Nanobody mutants against an MmcQ/YjbR family DNA-binding protein

Target, MmcQ/YjbR family DNA-binding protein from Actinomycetes (possibly a single domain of it): MRFRVGRLVYAAFYQDDTIMGFGFPREERAALVASEPEKFLMPRPSDMRYRWVCVRLDALDVEELRELLVDAWRMCVPKKVAAAYEG
Starting nanobody: QVQLQESGGGLVQAGGSLRLSCAASERRLSRHAMGWFRQGPGKEREFAAAITAFVGNTYYADSVKGRFTISRDNDKNTVYLQMNSLKPDDTAVYYCAALSPNLDDEDDLLSLVRYWGQGTQVTVSS

Structure prediction before any mutation:
């Protein structure tokens, strides 16, 4: 399953929905993974060129999942649209 | 429920220094870029400084470069703004903000704000 803004994918689910990939800055992702390595994962090699990182879904509650998805979505939309949607 | 709480504001003479602090209520904010915005009398709220979550890249408005320094301590879930060489034009309510993790030099950083603090007054007298 993939979450999209137009042609841009901002989240995708792997391994029978146990791993979620989501939009995240490339320069920040290695440190994110290092900060919680049981929770966050570097993307598979084919995805390393994208602004992308992965997380184990069983390590998230609903609020954290929502926050990650909103931040990934904001990377794909114009800032004015994102601000209006979030209120 | 995310809350940001600023402290350290007050009255200071021109040329003086203040250090603002911002405590975040939720640990998960350590993954957010953080920033300071300010609103002077009769003016629009404007960007002052921002810092990325992990790499620690910093961004400053031209009006404060060289005088203000943003920093963060993720263990204390706290962001700081060291303000030196203060001028009367720096008088404003200063707001801590949590921003989306992706900072972009070409974007209006105000549009990236996810959560606002309550604000702290800084008054610089001549």
């Amino acid at each position: 399953m993939r979450f999209r803004v137009g042609r841009l994918v901002y989240a995708a689910f792997y391994q029978d929905d146990t791993i979620m990939g989501f939009g995240f800055p490339r320069e920040e992702r290695a440190a994110l993974v290092a900060s919680e390595p049981e929770k966050f994962l570097m993307p598979r090699p084919s995805d390393m060129r994208y602004r992308w990182v992965c997380v184990r879904l069983d390590a998230l509650d609903v609020e954290e999942l929502r926050e990650l998805l909103v931040d990934a979505w904001r990377m794909c939309v114009p800032k004015k649209v994102a601000a209006a949607y979030e209120g | 429920q995310v809350q940001l709480q600023e402290s350290g504001g007050g009255l200071v003479q021109a040329g003086g220094s203040l250090r603002l602090s911002c405590a975040a209520s939720e640990r998960r904010l350590s993954r957010h870029a953080m920033g300071w915005f300010r609103q002077g009398p009769g003016k629009e709220r404007e960007f002052a400084a921002a810092i990325t979550a992990f790499v620690g890249n910093t961004y400053y408005a031209d009006s404060v470069k060289g005088r203000f320094t943003i920093s963060r301590d993720n263990d204390k879930n706290t962001v700081y703004l060291q303000m030196n060489s203060l001028k009367p034009d720096d008088t404003a309510v200063y707001y801590c903000a949590a921003l989306s993790p992706n900072l972009d030099d070409e974007d209006d950083l105000l549009s990236l704000v996810r959560y606002w603090g309550q604000g702290t007054q800084v008054t610089v007298s001549s």

The structures and binding changes described here are a computational model's predictions, not observations.

1. Q: Briefly: F54I/S100T/N102S and binding?
A: Predicted to impair it, so the starting design stays the current lead. In the lead, F54 in CDR2 lies against the target's E28, A31 and L32, while in CDR3 S100 H-bonds to the target's R74 and N102 touches its M75. The model can't place the three new side chains reliably. Isoleucine, threonine and serine are fairly mild replacements, and the contacts don't show which one does the harm.

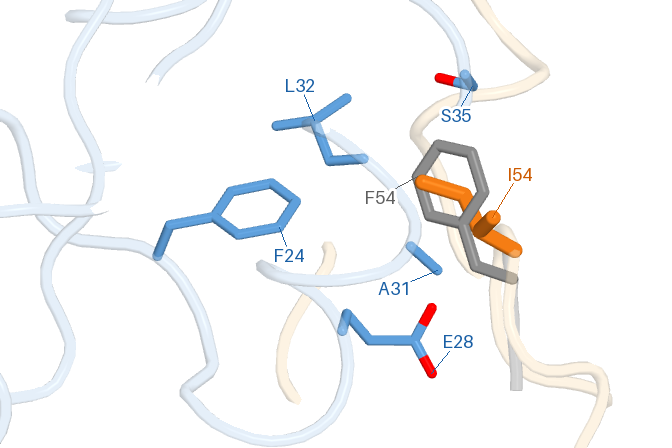
Close-up of F54I, with the old side chain in gray, the new one in orange and the target's F24, E28, A31, L32 and S35 in blue. Each close-up shows one of several predicted models, with close polar atoms joined by dashes; the text counts only contacts that most of the models share.

2. Q: Any binding benefit from T52D/F54V/R114Y?
A: No predicted benefit, no harm; the lead is unchanged. V54 keeps only the target's E28, and D52 (CDR2) finds no lasting partner. In CDR3, R114 gives up its salt bridge with the target's D71, but Y114 H-bonds to D71 and packs against E67. The whole binder shifts, and R27 in CDR1 now pairs with the target's E64 and E67, while R28 loses its salt bridge with E67. The new charge pairs at R27 may offset what is lost.

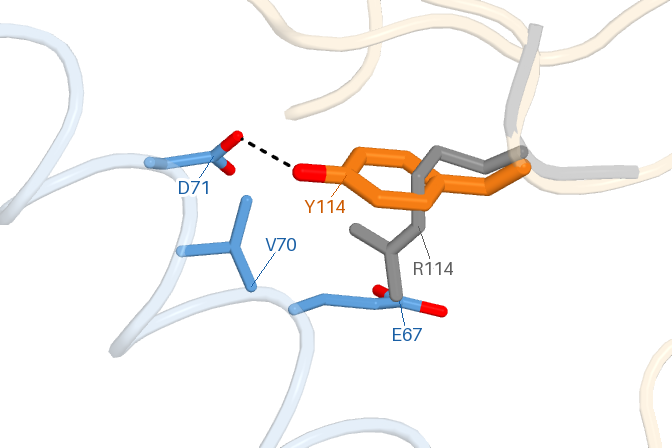
Close-up of R114Y, with the old binder laid onto the new pose and the target's E67, V70 and D71 drawn.

3. Q: Relative to the current lead, would T52V/F54W/R114E be expected to raise or lower binding to the target?
A: Lower it, most likely, and by a lot; the lead stays. The mutant has no reliable predicted placement, so only the lead's contacts can guide us. There, R114 pairs with the target's D71, and F54 fills a spot beside A31 and L32. E114 would set a negative charge near the negative D71, a likely source of repulsion, though the three mutations aren't separated.

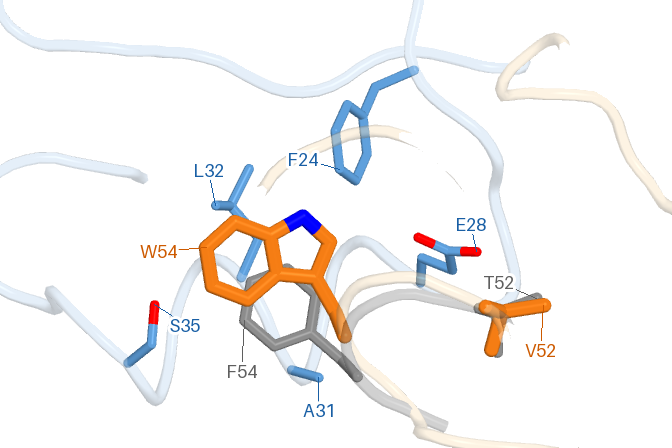
Close-up of F54W and T52V, with the target's F24, E28, A31, L32 and S35 drawn.

4. Q: Can you tell me whether F54Y/V55G improves or worsens binding to the target?
A: It worsens it, by prediction, and the lead is kept. Both residues sit in CDR2, where each makes a backbone H-bond to the target's E28. F54 also covers A31 and L32, and V55 leans on E28. The mutant's own contacts can't be read with confidence. Tyrosine adds a polar hydroxyl to a ring that rests against greasy side chains, which may cost something, but V55G could equally be responsible.

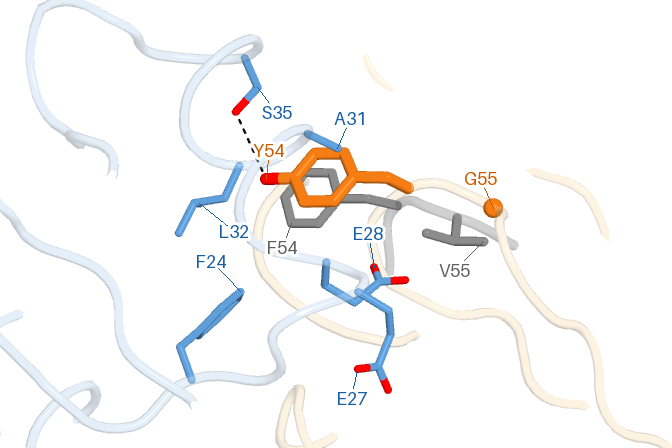
Close-up of F54Y and V55G, with the target's F24, E27, E28, A31, L32 and S35 drawn.

5. Q: Briefly: N102R/S111A/Y115W and binding?
A: No predicted effect, so nothing is carried forward. All three sit in CDR3. The side chain of R102 H-bonds to the backbone of the target's R74 and V77 and lies along M75 and K79. A111 loses the backbone H-bond that S111 makes to R74 and rests on K79 instead. W115 settles on E67, which Y115 only grazes. The gains and the loss perhaps cancel.

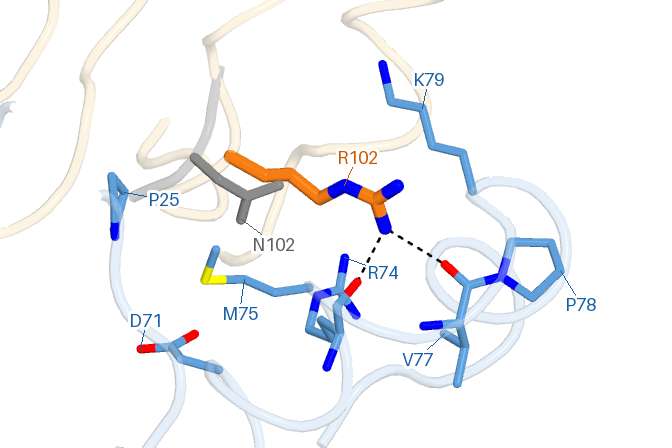
Close-up of N102R, with the target's P25, D71, R74, M75, V77, P78 and K79 drawn.

6. Q: Any binding benefit from F54Y/S100G/R114Q?
A: None; it's a predicted liability, and the lead stands. In the lead, F54 covers the target's A31 and L32, S100 H-bonds to R74, and R114 pairs with D71 while lying on V70 and R74. The mutant's interface isn't reliably modelled. Glutamine has no charge, so it can't keep the salt bridge with D71; that may contribute, alongside the other two mutations.

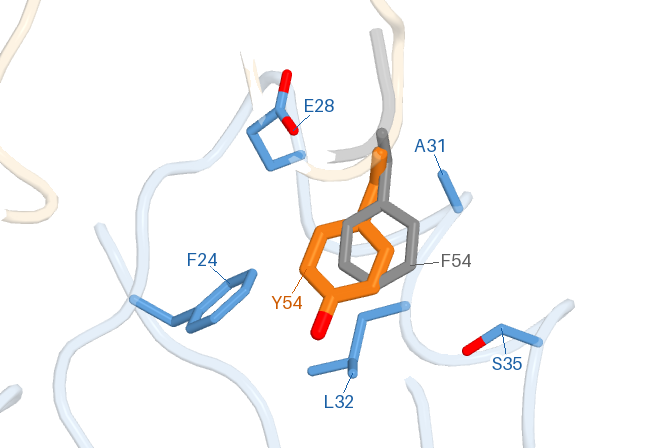
Close-up of F54Y, with the target's F24, E28, A31, L32 and S35 drawn.

7. Q: Relative to the current lead, would S100G/Y115Q be expected to raise or lower binding to the target?
A: Neither; it would likely leave binding unchanged, and the lead remains. G100 has no side chain with which to keep S100's H-bond to the target's R74, and it only brushes D71. Q115 drops the light touch that Y115 has on E67, and R114 comes away from V70. Meanwhile T52 in CDR2 gains an H-bond to the target's E28, which may make up the difference.

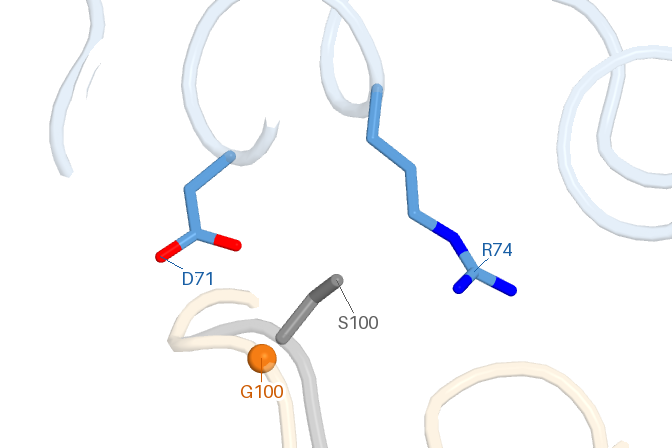
Close-up of S100G, with the target's D71 and R74 drawn.

8. Q: Can you tell me whether V55K/L112W improves or worsens binding to the target?
A: The model says it worsens it, and the lead is kept. V55 in CDR2 lies on the target's E28 and H-bonds to it through its backbone; L112 in CDR3 has only slight contact with R74 and K79. Neither new side chain is placed reliably. A lysine near the negative E28 looks reasonable on charge, so the contacts leave this loss unexplained.

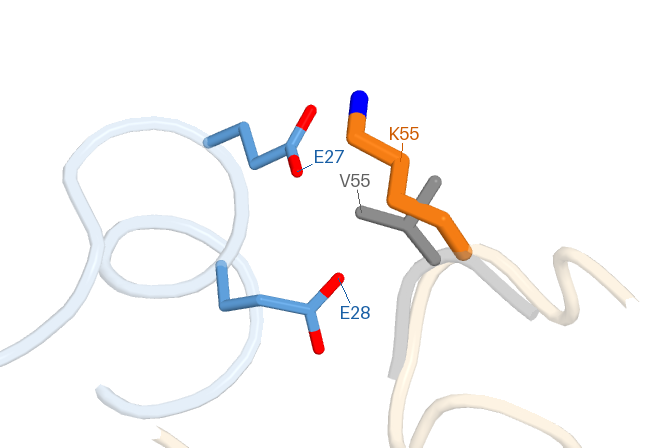
Close-up of V55K, with the target's E27 and E28 drawn.

9. Q: Briefly: R31Q/F54I/R114G and binding?
A: Predicted to impair it severely; the lead doesn't change. R31 in CDR1 pairs with the target's E36 and E64 and rests on L32 and F40, although it also lies near the positive K39. R114 pairs with D71, and F54 covers A31 and L32. The mutant's placement is uncertain, but it removes two positive charges that face acidic residues, a plausible part of the cost.

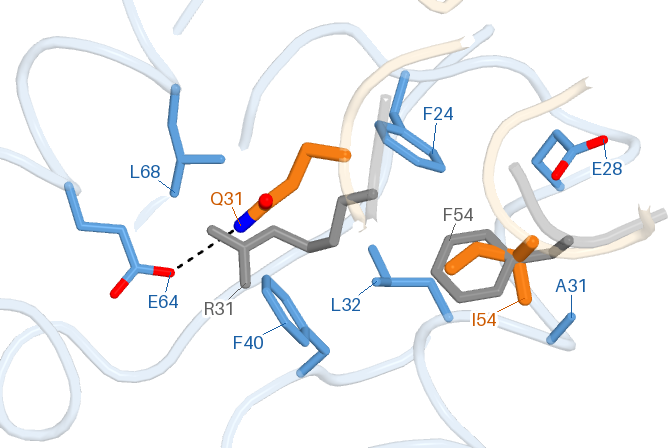
Close-up of R31Q and F54I, with the target's F24, E28, A31, L32, F40, E64 and L68 drawn.

10. Q: Any binding benefit from R28H/R31E/L112I?
A: None; it's a large predicted liability, and the lead stays. In CDR1, R28 pairs with the target's E67 and R31 with E36 and E64, while L112 hardly contributes. No dependable contacts are predicted for the mutant. E31 would bring a negative charge close to E36 and E64, so repulsion is a reasonable suspect, though R28H and L112I come along with it.

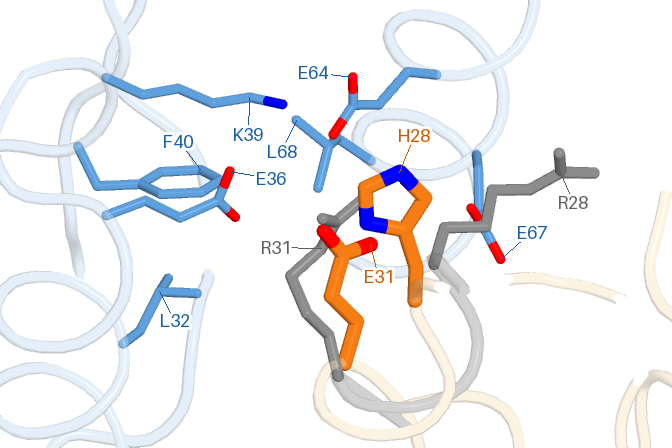
Close-up of R31E and R28H, with the variant laid onto the earlier design's pose and the target's L32, E36, K39, F40, E64, E67 and L68 drawn.

11. Q: Relative to the current lead, would A53R/S100W/S111L be expected to raise or lower binding to the target?
A: Lower it, most likely, so the lead is retained. A53 in CDR2 makes a backbone H-bond to the target's E28. In CDR3, S100 H-bonds to R74, and S111 does so through its backbone. Where the new side chains end up is unclear. Each mutation swaps a small residue for a much bulkier one, and crowding may be the problem.

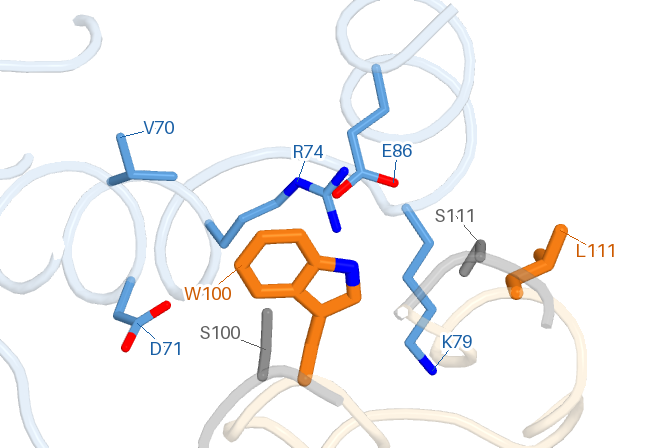
Close-up of S100W and S111L, with the target's V70, D71, R74, K79 and E86 drawn.

12. Q: Can you tell me whether G56T/S100Y improves or worsens binding to the target?
A: It improves it, by prediction, and both mutations are carried into a new current lead. G56 in CDR2 barely reaches the target's E28; T56 lies on E27 and E28 and H-bonds to E28 through both backbone and side chain. Y100 trades S100's H-bond to R74 for packing against it. T52 also gains an H-bond to E28, while V55 and R114 lose some packing. Threonine's hydroxyl, absent in glycine, may help, but the two mutations aren't tested apart.

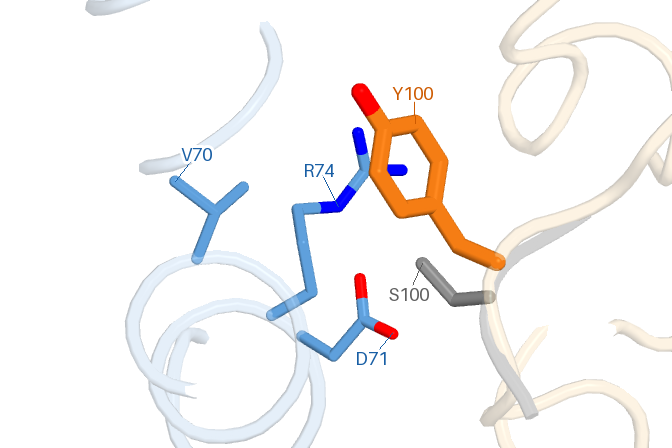
Close-up of S100Y, with the target's V70, D71 and R74 drawn.

13. Q: Briefly: N102Y/E106T/D107L and binding?
A: Predicted to impair it severely, so the lead keeps its place. All three are in CDR3. Y102 still rests on the target's M75, as N102 does, but T106 and L107 both leave K79, which E106 packs against and D107 lightly touches. D105 also loses its salt bridge with the target's R51. R31 gains one with E67, evidently not enough. Removing two negative charges near the positive K79 may be costly.

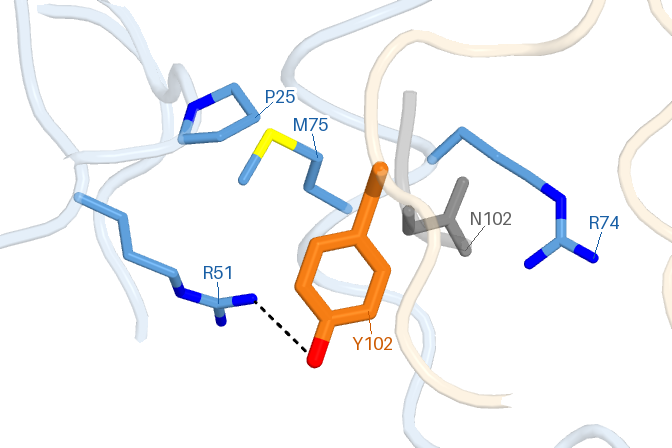
Close-up of N102Y, with the target's P25, R51, R74 and M75 drawn.

14. Q: Any binding benefit from H32K/V55G/S111T?
A: Yes, a predicted benefit, and all three mutations join the current lead. In CDR1, H32 H-bonds to the target's E67, whereas K32 forms a salt bridge with D71. G55 makes a backbone H-bond to E28, and T111 keeps S111's backbone H-bond to R74. F54 now reaches S35, Y100 reaches V70, and E106 pairs with R74, although R114 lets go of D71. A full positive charge beside D71 may help, but the credit is shared.

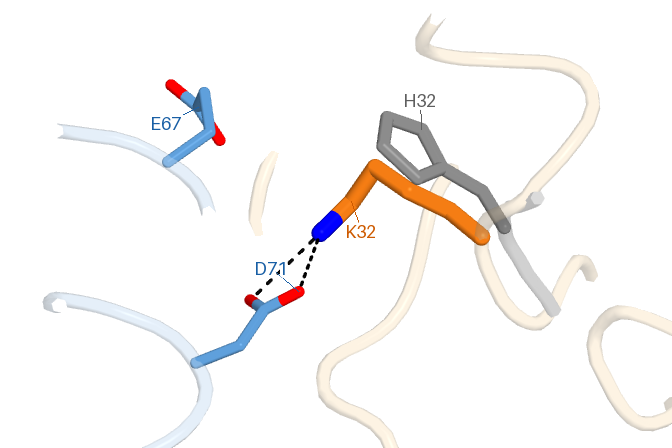
Close-up of H32K, with the target's E67 and D71 drawn.

15. Q: Relative to the current lead, would K32Q/L112Y be expected to raise or lower binding to the target?
A: Lower it, most likely; the lead stays. Q32 finds no stable partner where K32 pairs with the target's D71. Y112 gains packing on K79, and R28 and R114 pick up salt bridges with E67 and D71. Against that, T52, F54 and Y100 lose contact with E28, S35 and V70 in turn. Uncharged glutamine can't replace lysine's salt bridge, which may matter here.

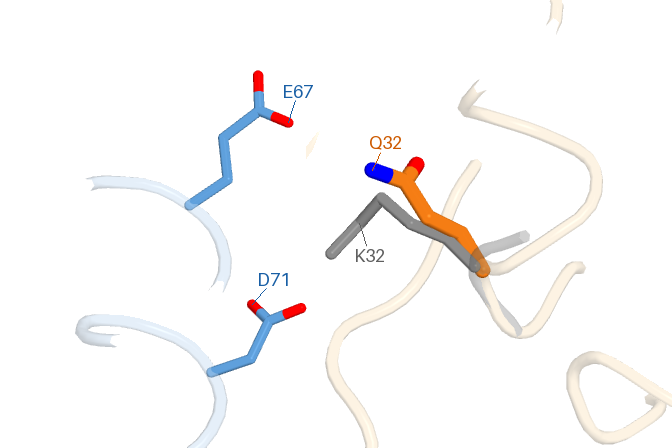
Close-up of K32Q, with the target's E67 and D71 drawn.

16. Q: Can you tell me whether N57V/Y100H improves or worsens binding to the target?
A: It looks set to worsen it, and the lead is unchanged. Y100 lies across the target's V70, D71 and R74; H100 H-bonds to D71 and stays on R74 but leaves V70. In CDR2, V57 loses N57's faint touch on E27. K32 gains a salt bridge with E67, while R28 comes off E64. Histidine's smaller ring may cover less of the surface.

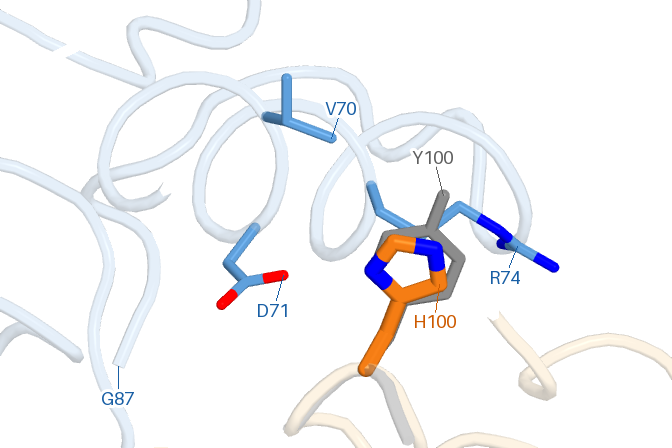
Close-up of Y100H, with the target's V70, D71, R74 and G87 drawn.

17. Q: Briefly: R28Y/K32E and binding?
A: Predicted to impair it, so the lead remains. Both residues are in CDR1. Y28 moves from the target's E64, where R28 packs, to E67. E32 now faces D71 with a matching negative charge in place of K32's salt bridge. R114 recovers its own salt bridge with D71, without rescuing the mutant. Repulsion between E32 and D71 is the likeliest reason.

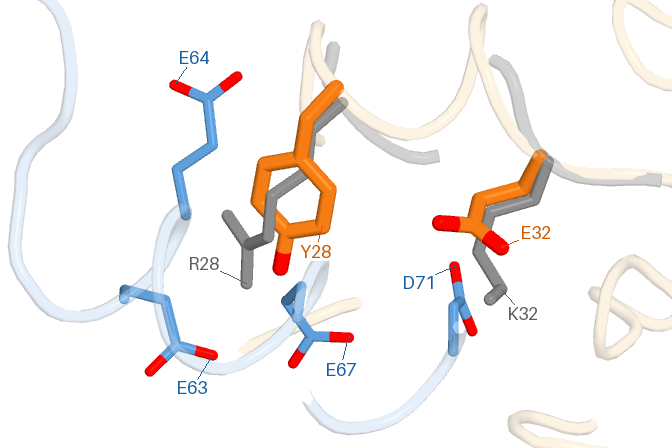
Close-up of R28Y and K32E, with the target's E63, E64, E67 and D71 drawn.

18. Q: Any binding benefit from R31T/A53P/N102H?
A: Yes, a predicted benefit, and all three mutations enter the current lead. T31 gives up R31's salt bridge with the target's E36 and rests on L32 and L68. P53 loses A53's backbone H-bond to E28 but packs on E28 and F24. H102 keeps M75 and adds F24 and P25. The binder shifts, and R27 now pairs with D61 and lies on E63 and E64, while G55 loses its backbone H-bond to E28. Broader nonpolar contact may explain the gain, with no single mutation isolated.

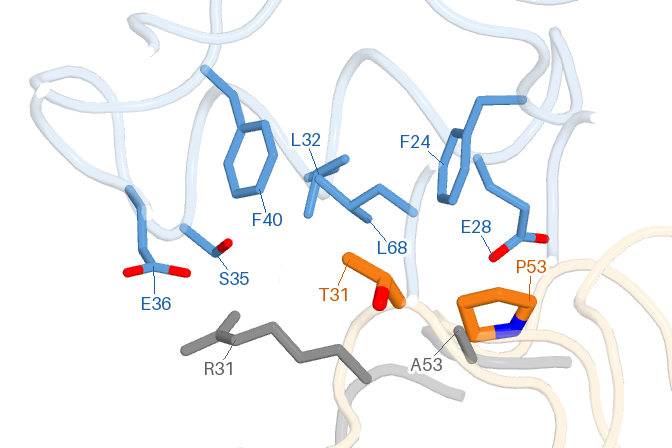
Close-up of R31T and A53P, with the target's F24, E28, L32, S35, E36, F40 and L68 drawn.

19. Q: Relative to the current lead, would K32H/T56G/Y100S be expected to raise or lower binding to the target?
A: Lower it, most likely, so the lead holds. K32 pairs with the target's E67 and D71; H32 merely grazes E67. G56 keeps the backbone H-bond to E28 but not the side-chain H-bonds to E28 and the backbone of E27. S100 loses Y100's packing on V70, D71, R74 and E86, and its H-bond to E86. R27 and R114 only swap acidic partners. Smaller side chains at all three positions probably reach too little of the target.

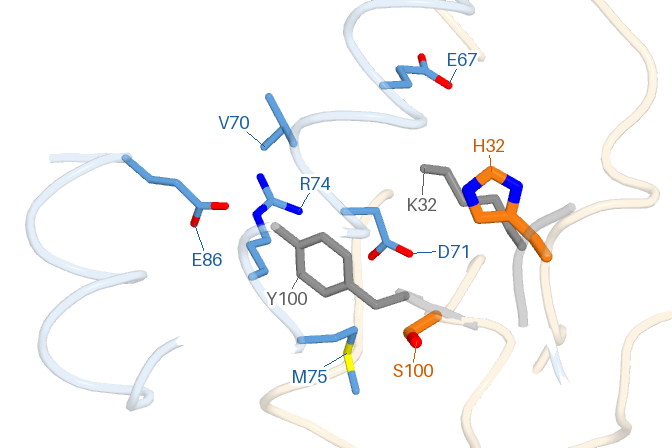
Close-up of Y100S and K32H, with the target's E67, V70, D71, R74, M75 and E86 drawn.

The best design overall is therefore the lead from mutant 18, carrying R31T/H32K/A53P/V55G/G56T/S100Y/N102H/S111T and predicted to bind far better than the start.

Final design: QVQLQESGGGLVQAGGSLRLSCAASERRLSTKAMGWFRQGPGKEREFAAAITPFGTNTYYADSVKGRFTISRDNDKNTVYLQMNSLKPDDTAVYYCAALYPHLDDEDDLLTLVRYWGQGTQVTVSS

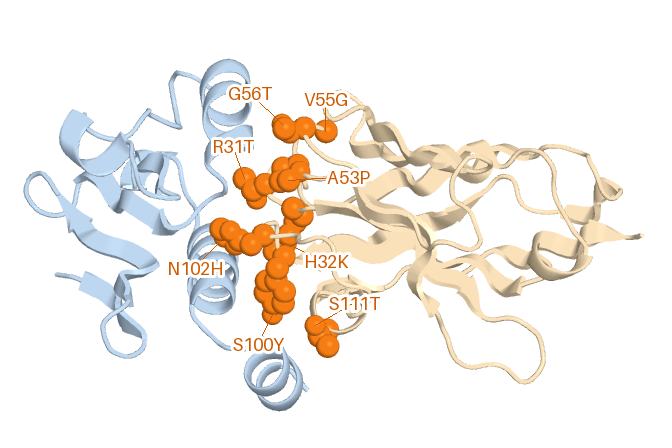
The whole final complex, with the target in pale blue, the binder in pale orange and the side chains that differ from the start as orange spheres.

Q: What does this target want from a binder?
A: The predictions favor positive charge in CDR1, facing the target's acidic D61, E64, E67 and D71. R27 and K32 fill that role, with R114 helping from CDR3. Glutamate at binder position 31, 32 or 114 always accompanies a loss, so acids are best avoided there. Yet R31 isn't essential, since T31 is in the best design, and R114Y comes out level in company.

In CDR2, F54 sits by the target's A31, L32 and S35. Isoleucine, tryptophan and tyrosine there appear only in losing mutants, and valine in a level one, always with other changes. Small polar T52 and T56 suit E27 and E28, and P53 adds contact with F24.

In CDR3, the predictions favor a large aromatic Y100 over V70, D71, R74 and E86, although tryptophan, tried from the starting design, is in a losing mutant. P101 and H102 cover F24, P25 and M75. Keeping acids at 106 and 107 near K79 seems prudent, and every change at L112 falls in a losing mutant. Since most mutations come in groups, these are leanings to test one at a time.